# Fitting a minibinder to aspartokinase I/homoserine dehydrogenase I

The surface to cover is an exposed β-strand edge beside a largely hydrophobic groove lined by helices. It belongs to a portion of bifunctional aspartokinase I/homoserine dehydrogenase I from Enterobacterales. The 67-residue binder pairs its second strand with that edge and lays its first helix in the groove, with its second helix alongside.

Target sequence: MRVLKFGGTSVANAERFLRVADILESNARQGQVATVLSAPAKITNHLVAMIEKTISGQDALPNISDAERIFAELLTGLAAAQPGFPLAQLKTFVDQEFAQIKHVLHGISLLGQCRIASTLR

Starting binder: QPPKARIVSARKDPDDPGKVDVVLIINDPGDVLRYIFLLYVFLLRYALTGDDDDEELREELNELLNQ

Predicted structure:
Amino acid sequence: MRVLKFGGTSVANAERFLRVADILESNARQGQVATVLSAPAKITNHLVAMIEKTISGQDALPNISDAERIFAELLTGLAAAQPGFPLAQLKTFVDQEFAQIKHVLHGISLLGQCRIASTLR
Amino acid sequence: QPPKARIVSARKDPDDPGKVDVVLIINDPGDVLRYIFLLYVFLLRYALTGDDDDEELREELNELLNQ
Repeated sequence: MRVLKFGGTSVANAERFLRVADILESNARQGQVATVLSAPAKITNHLVAMIEKTISGQDALPNISDAERIFAELLTGLAAAQPGFPLAQLKTFVDQEFAQIKHVLHGISLLGQCRIASTLR
Repeated sequence: QPPKARIVSARKDPDDPGKVDVVLIINDPGDVLRYIFLLYVFLLRYALTGDDDDEELREELNELLNQ
């Protein structure tokens, strides 16, 4: 079994994604592969920022929109590069995940509003 | 028959809480691009959890990987 490690700070676009996939695919044809993948810092930074803004009563929409755009651009680039890439299925899955994220952020916003009202009483 | 791919662990970086390291085992090379993409989507949900490892999220994604 081969072990391959890829850093997340260097990858957040389709070109990098395809290179990592090519390397992993090539090695997996020779035997079992274990890979360590790090989350892309750009995505995680937007997730942290949208939570922090929501707790502090700031507008998180720019961070949500930026994260959605990153995934949409990635989907488009991967679909263009690989015939048979399941674009429609994966887009539906991503849209559902962002709908859930927005629902969680709304709940956090309500808790902040409850705290503010309690403070004024 | 081993699964096509399997997430065996996920761990938040103690020096960078926004960083998550995921270990994936690949047995079937035919769908690697989809495996990595689904892993990235998993990271959205994992970032919202307070736990270093969420077995229920890992099991859910492992089902998707092997469809």

All structures and binding effects here are computed, and none has been measured at the bench. Each round makes substitutions in the best binder so far, called the reference, and is judged against it.

## The groove and its rim

In round 1, V32R likely makes the binder much looser than the reference. Binder Val32 sits on the first helix against target Ala21, Leu24 and Glu25. Arginine forms salt bridges with target Asp22 and Glu25 and a hydrogen bond to the Ala21 backbone, but loses Leu24. The new polar interactions apparently cannot replace a compact nonpolar fit.

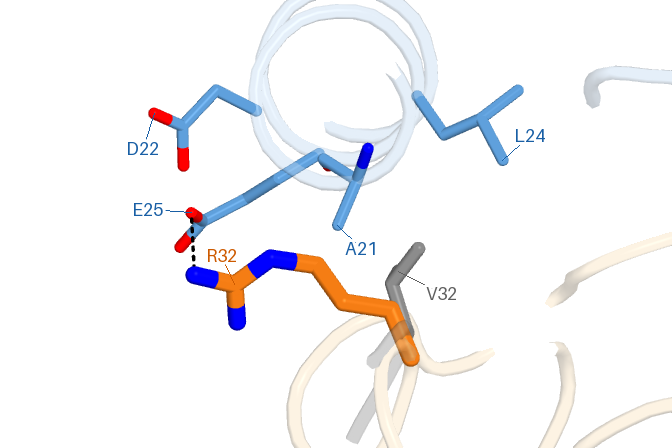
V32R, with the old side chain in gray, the new one in orange, and target Ala21, Asp22, Leu24 and Glu25 in blue. Dashes in these pictures mark polar contacts in a single prediction; the text follows the consensus of the predictions, so the two can differ.

After K19Q + L44I in round 2, predicted binding remains comparable. Binder Lys19, in a loop, has no steady partner, and glutamine only grazes target Ser38 and Ala39. On the helix, Ile44 retains leucine's contacts with target Leu47, Phe71 and Ile101 but drops Phe98, a loss that seems tolerable.

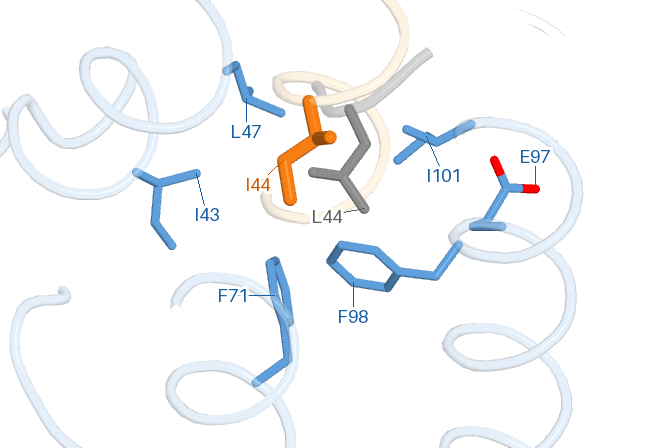
L44I among target Leu47, Phe71, Phe98 and Ile101.

Round 3 is I36V + L38Y, whose predicted affinity about equals the reference's. Binder Ile36 touches target Phe17, Val20, Ala21, Leu24 and Leu37, whereas the shorter valine keeps only Phe17. Binder Tyr38 preserves leucine's packing against target Leu90 and Phe93 and adds a hydrogen bond to Gln89. The effects may cancel, or both may be small.

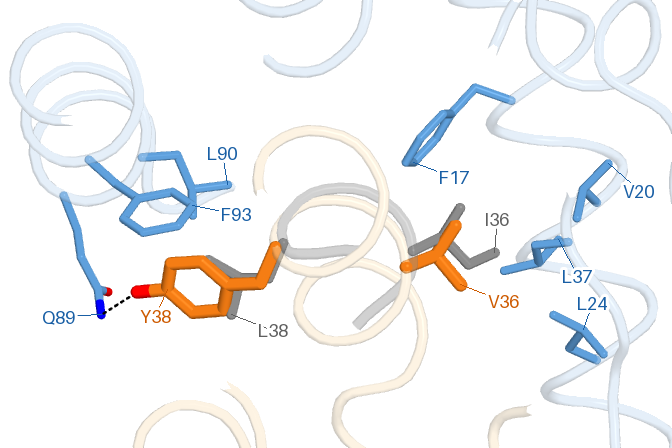
I36V + L38Y with target Phe17, Leu24, Gln89, Leu90 and Phe93.

In round 4, L24T + L44W likely leaves the binder neither tighter nor looser. Binder Thr24 keeps the backbone pairing with target Thr35 but loses leucine's packing there. Tryptophan at 44 trades target Phe98 and Ile101 for Ile43, Met50 and Ala67, suggesting that a large ring fits by occupying a different patch.

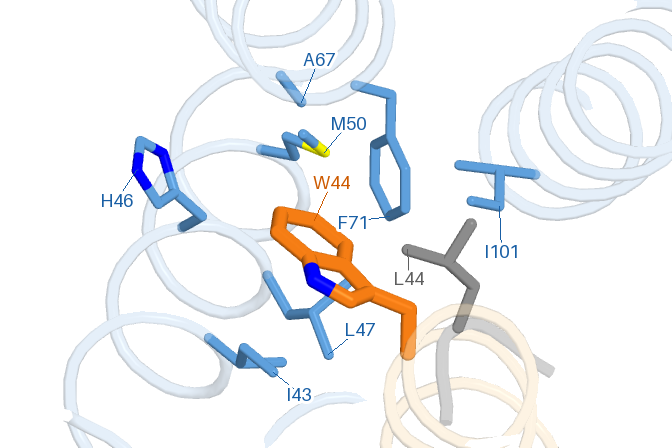
L44W with target Ile43, Leu47, Met50, Ala67 and Phe71.

Modelled binding stays comparable after V20L + Y40L in round 5. Binder strand position 20 still pairs with target Ala39 through its backbone. Leucine at 40 keeps tyrosine's contacts with target Phe17 and Phe71 and exchanges Pro40 for Val11, so an aromatic ring may be optional here.

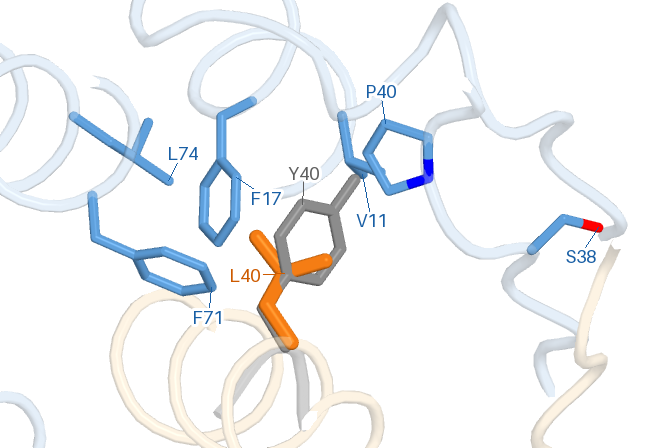
Y40L near target Val11, Phe17, Pro40 and Phe71.

The affinity predicted for D21E + F37R, round 6, trails that of the reference. Binder strand position 21 swaps a hydrogen bond to target Ser38 for packing against Val36. Binder Phe37 nestles among target Phe17, Phe71, Leu74, Leu75, Leu90 and Val94; arginine keeps only Leu90 and shifts toward Leu78 and Phe85. A charged chain probably suits this oily pocket poorly, although this round cannot separate the substitutions.

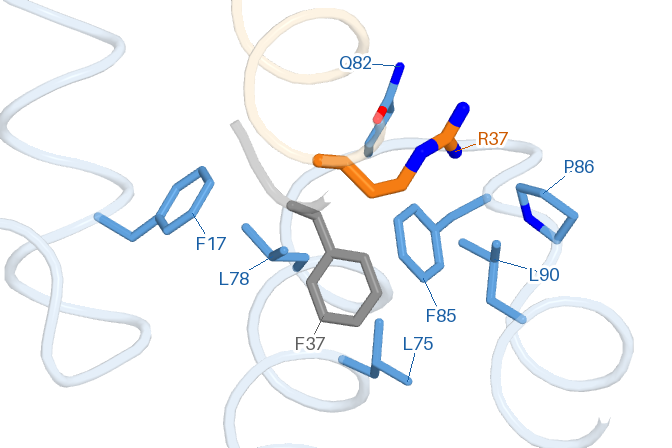
F37R with target Phe17, Leu75, Leu78, Phe85 and Leu90.

In round 7, I26M + I36L likely gives a looser binder. On the strand, Met26 keeps isoleucine's contacts and adds packing against target Val33 and Thr35. On the helix, Leu36 loses target Leu24 and Leu37. Altered branching may spoil the fit around target Leu24, which both original isoleucines touch, but either substitution could be responsible.

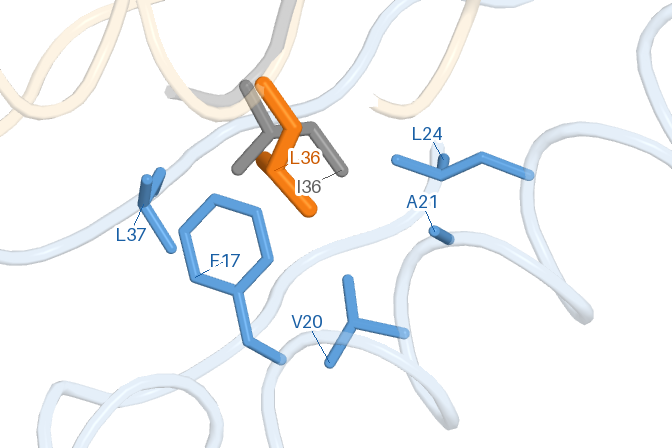
I36L beside target Phe17, Val20, Ala21, Leu24 and Leu37.

## The helical flank and neighboring strand

With L39V + T49F in round 8, predicted binding improves, and this variant becomes the reference. Binder position 39 touches target Leu37 either way. Farther along the first helix, Thr49 has no steady contact, while phenylalanine reaches target Ile101, Val104, Leu105 and Ile108. Covering that hydrophobic patch is a plausible explanation, though neither substitution is tested alone.

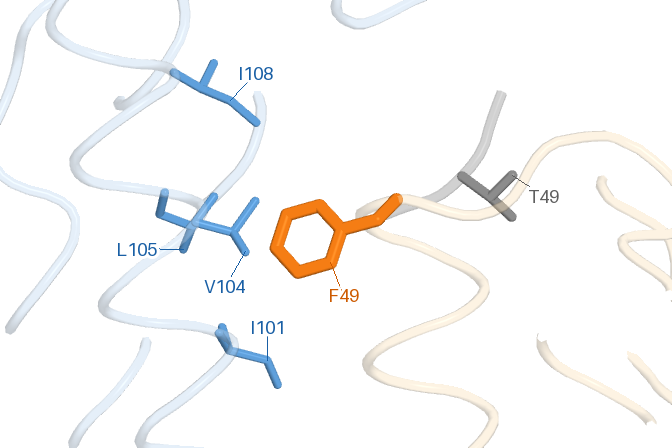
T49F with target Ile101, Val104, Leu105 and Ile108.

Round 9 takes D21E alone, and its computed affinity roughly matches the reference's. In this background, both aspartate and glutamate lie against target Val36 and Ser38. That tolerance points to F37R as the likelier problem in round 6.

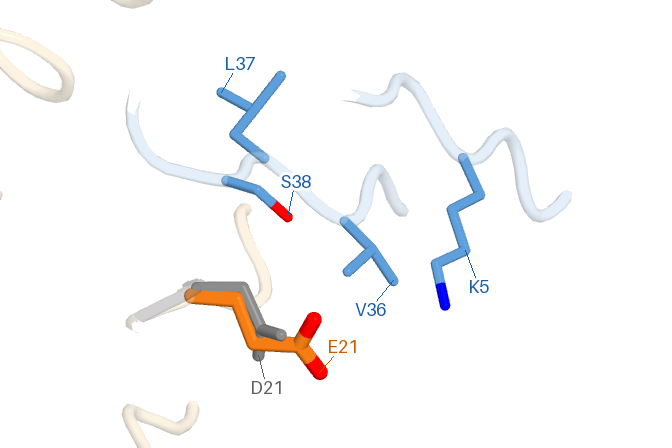
D21E beside target Lys5, Val36, Leu37 and Ser38.

In round 10, L61F likely makes the binder tighter, and it is carried into the reference. Leu61, on the binder's second helix, has no lasting target contact. Phenylalanine reaches target Phe93, and the added aromatic packing probably accounts for the gain. Elsewhere, binder Gly18 gains a backbone hydrogen bond to target Thr44.

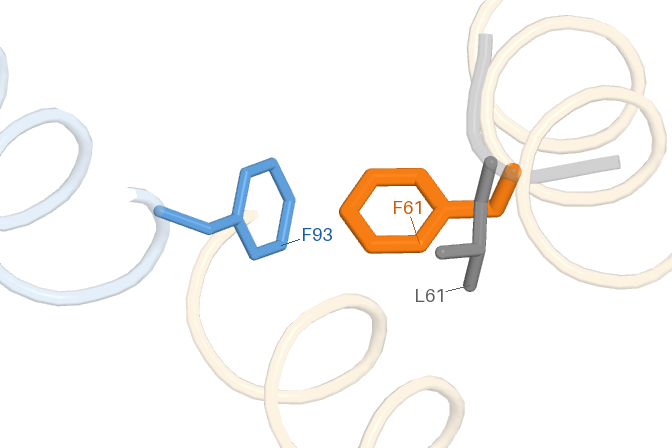
L61F next to target Phe93.

After A47Y in round 11, binding is expected to remain comparable. Binder Ala47, on the first helix, just brushes target Leu47, whereas tyrosine rests against both Leu47 and Ile51. The contacts do not explain why this extra coverage brings no clear benefit.

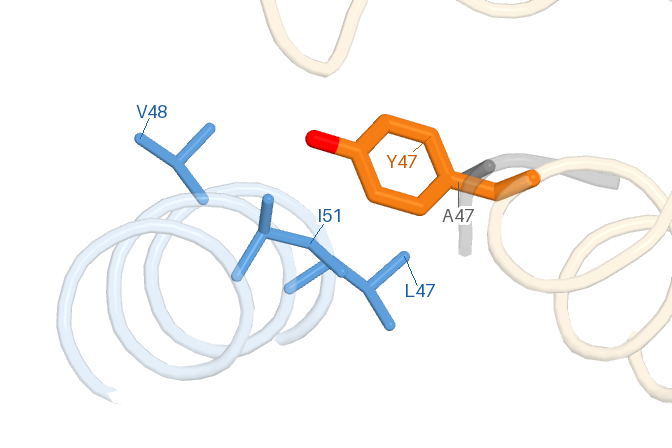
A47Y with target Leu47, Val48 and Ile51.

## Along the strand edge

The modelled affinity of N27L, round 12, is about level with the reference's. Binder Asn27, in the loop after the pairing strand, hydrogen-bonds to target Gln32. Leucine packs against the same residue instead, apparently an even trade.

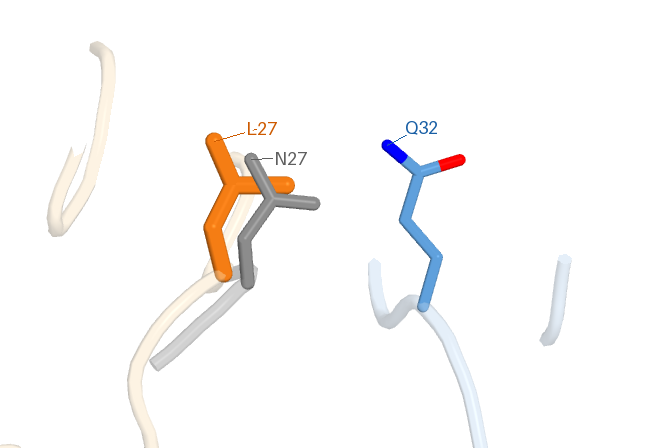
N27L beside target Gln32.

In round 13, V22W + I26M likely makes the binder far looser. Both strand positions keep their backbone pairing. Tryptophan adds packing against target Leu37 and Ala39, and methionine against Val33. However, binder Ile36 loses target Val20, and binder Val39 loses target Leu37, so a bulkier strand may displace the helix. I26M also appears in round 7, making it a suspect, but it is never isolated.

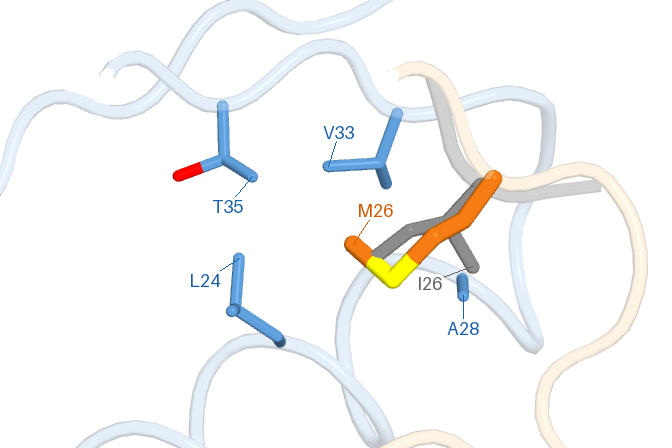
I26M with target Leu24, Ala28, Val33 and Thr35.

Predicted binding holds about steady after Y40W in round 14. Binder Tyr40 now touches target Val11, Phe17 and Pro40 and hydrogen-bonds to the Ser38 backbone. Tryptophan gives up that bond while adding target Phe71 and Leu74, which may compensate.

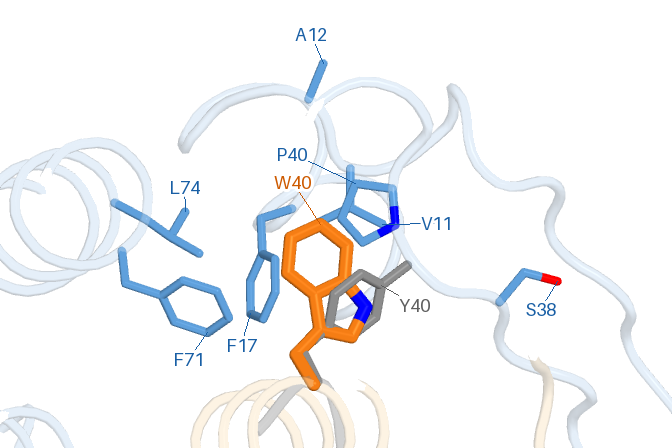
Y40W among target Val11, Phe17, Ser38, Pro40, Phe71 and Leu74.

For L24D in round 15, predicted affinity falls short of the reference's. The backbone pairing with target Thr35 survives, but leucine's packing against it gives way to a hydrogen bond. That bond may not repay the cost of partly shielding a carboxylate from water. Since neutral threonine is tolerated in round 4, charge or aspartate's poor strand propensity is a likelier cause than lost packing alone.

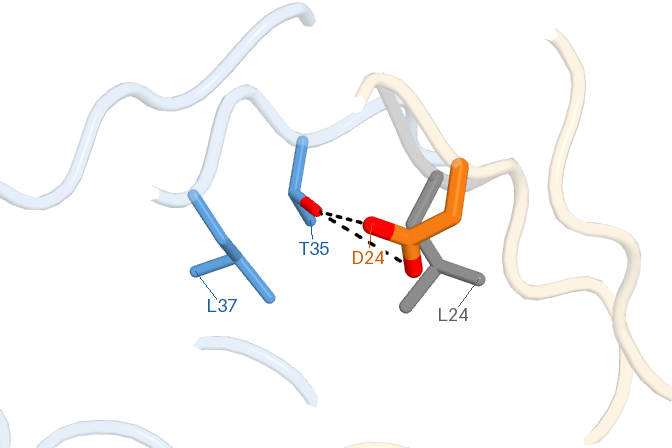
L24D beside target Thr35 and Leu37.

In round 16, L43M likely makes the binder neither tighter nor looser. Binder Leu43, on the first helix, lies against target Ser38 and Ala39. Methionine keeps both and adds Leu37, seemingly doing much the same nonpolar job.

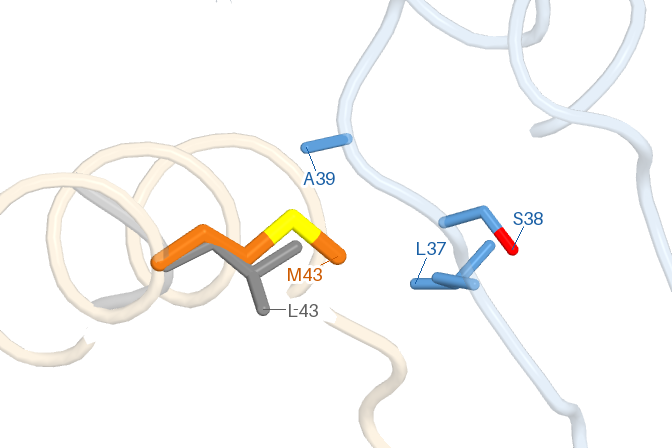
L43M with target Leu37, Ser38 and Ala39.

## The interface as a whole

The best design carries L39V + T49F + L61F. It is predicted to bind far better than the starting binder, and its interface is modelled with confidence.

Final binder: QPPKARIVSARKDPDDPGKVDVVLIINDPGDVLRYIFLVYVFLLRYALFGDDDDEELREEFNELLNQ

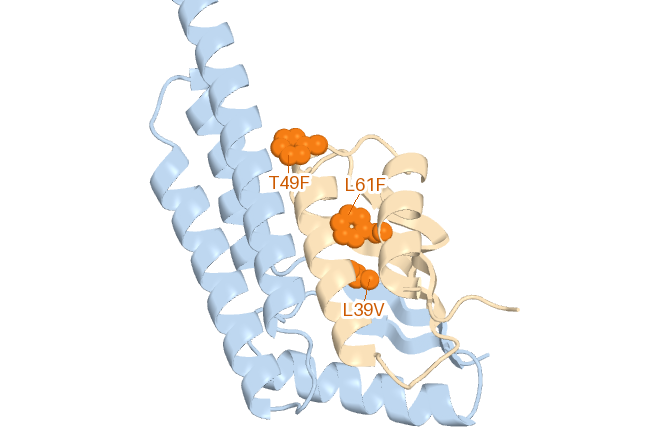
The final complex, with the target in pale blue, the binder in pale orange and side chains that differ from the start as orange spheres.

The predictions favor a binder that pairs its backbone at positions 20, 22, 24 and 26 with the target strand and fills the groove with nonpolar side chains. That means compact Val32, aromatic Phe37 and β-branched isoleucine or perhaps valine at 36. They also favor reaching the outlying hydrophobic surfaces: binder Phe49, introduced alongside Val39, covers target Ile101 and Val104, while binder Phe61 meets target Phe93.

Binder positions 40, 43, 44 and 47 accept different hydrophobic or aromatic shapes without clear gain. The models argue against arginine at 32, aspartate at 24 and probably arginine at 37, as well as Met26 combined with either Leu36 or Trp22. At these nonpolar sites, they favor preserving the fit over adding a charge, even one that brings a new hydrogen bond or salt bridge.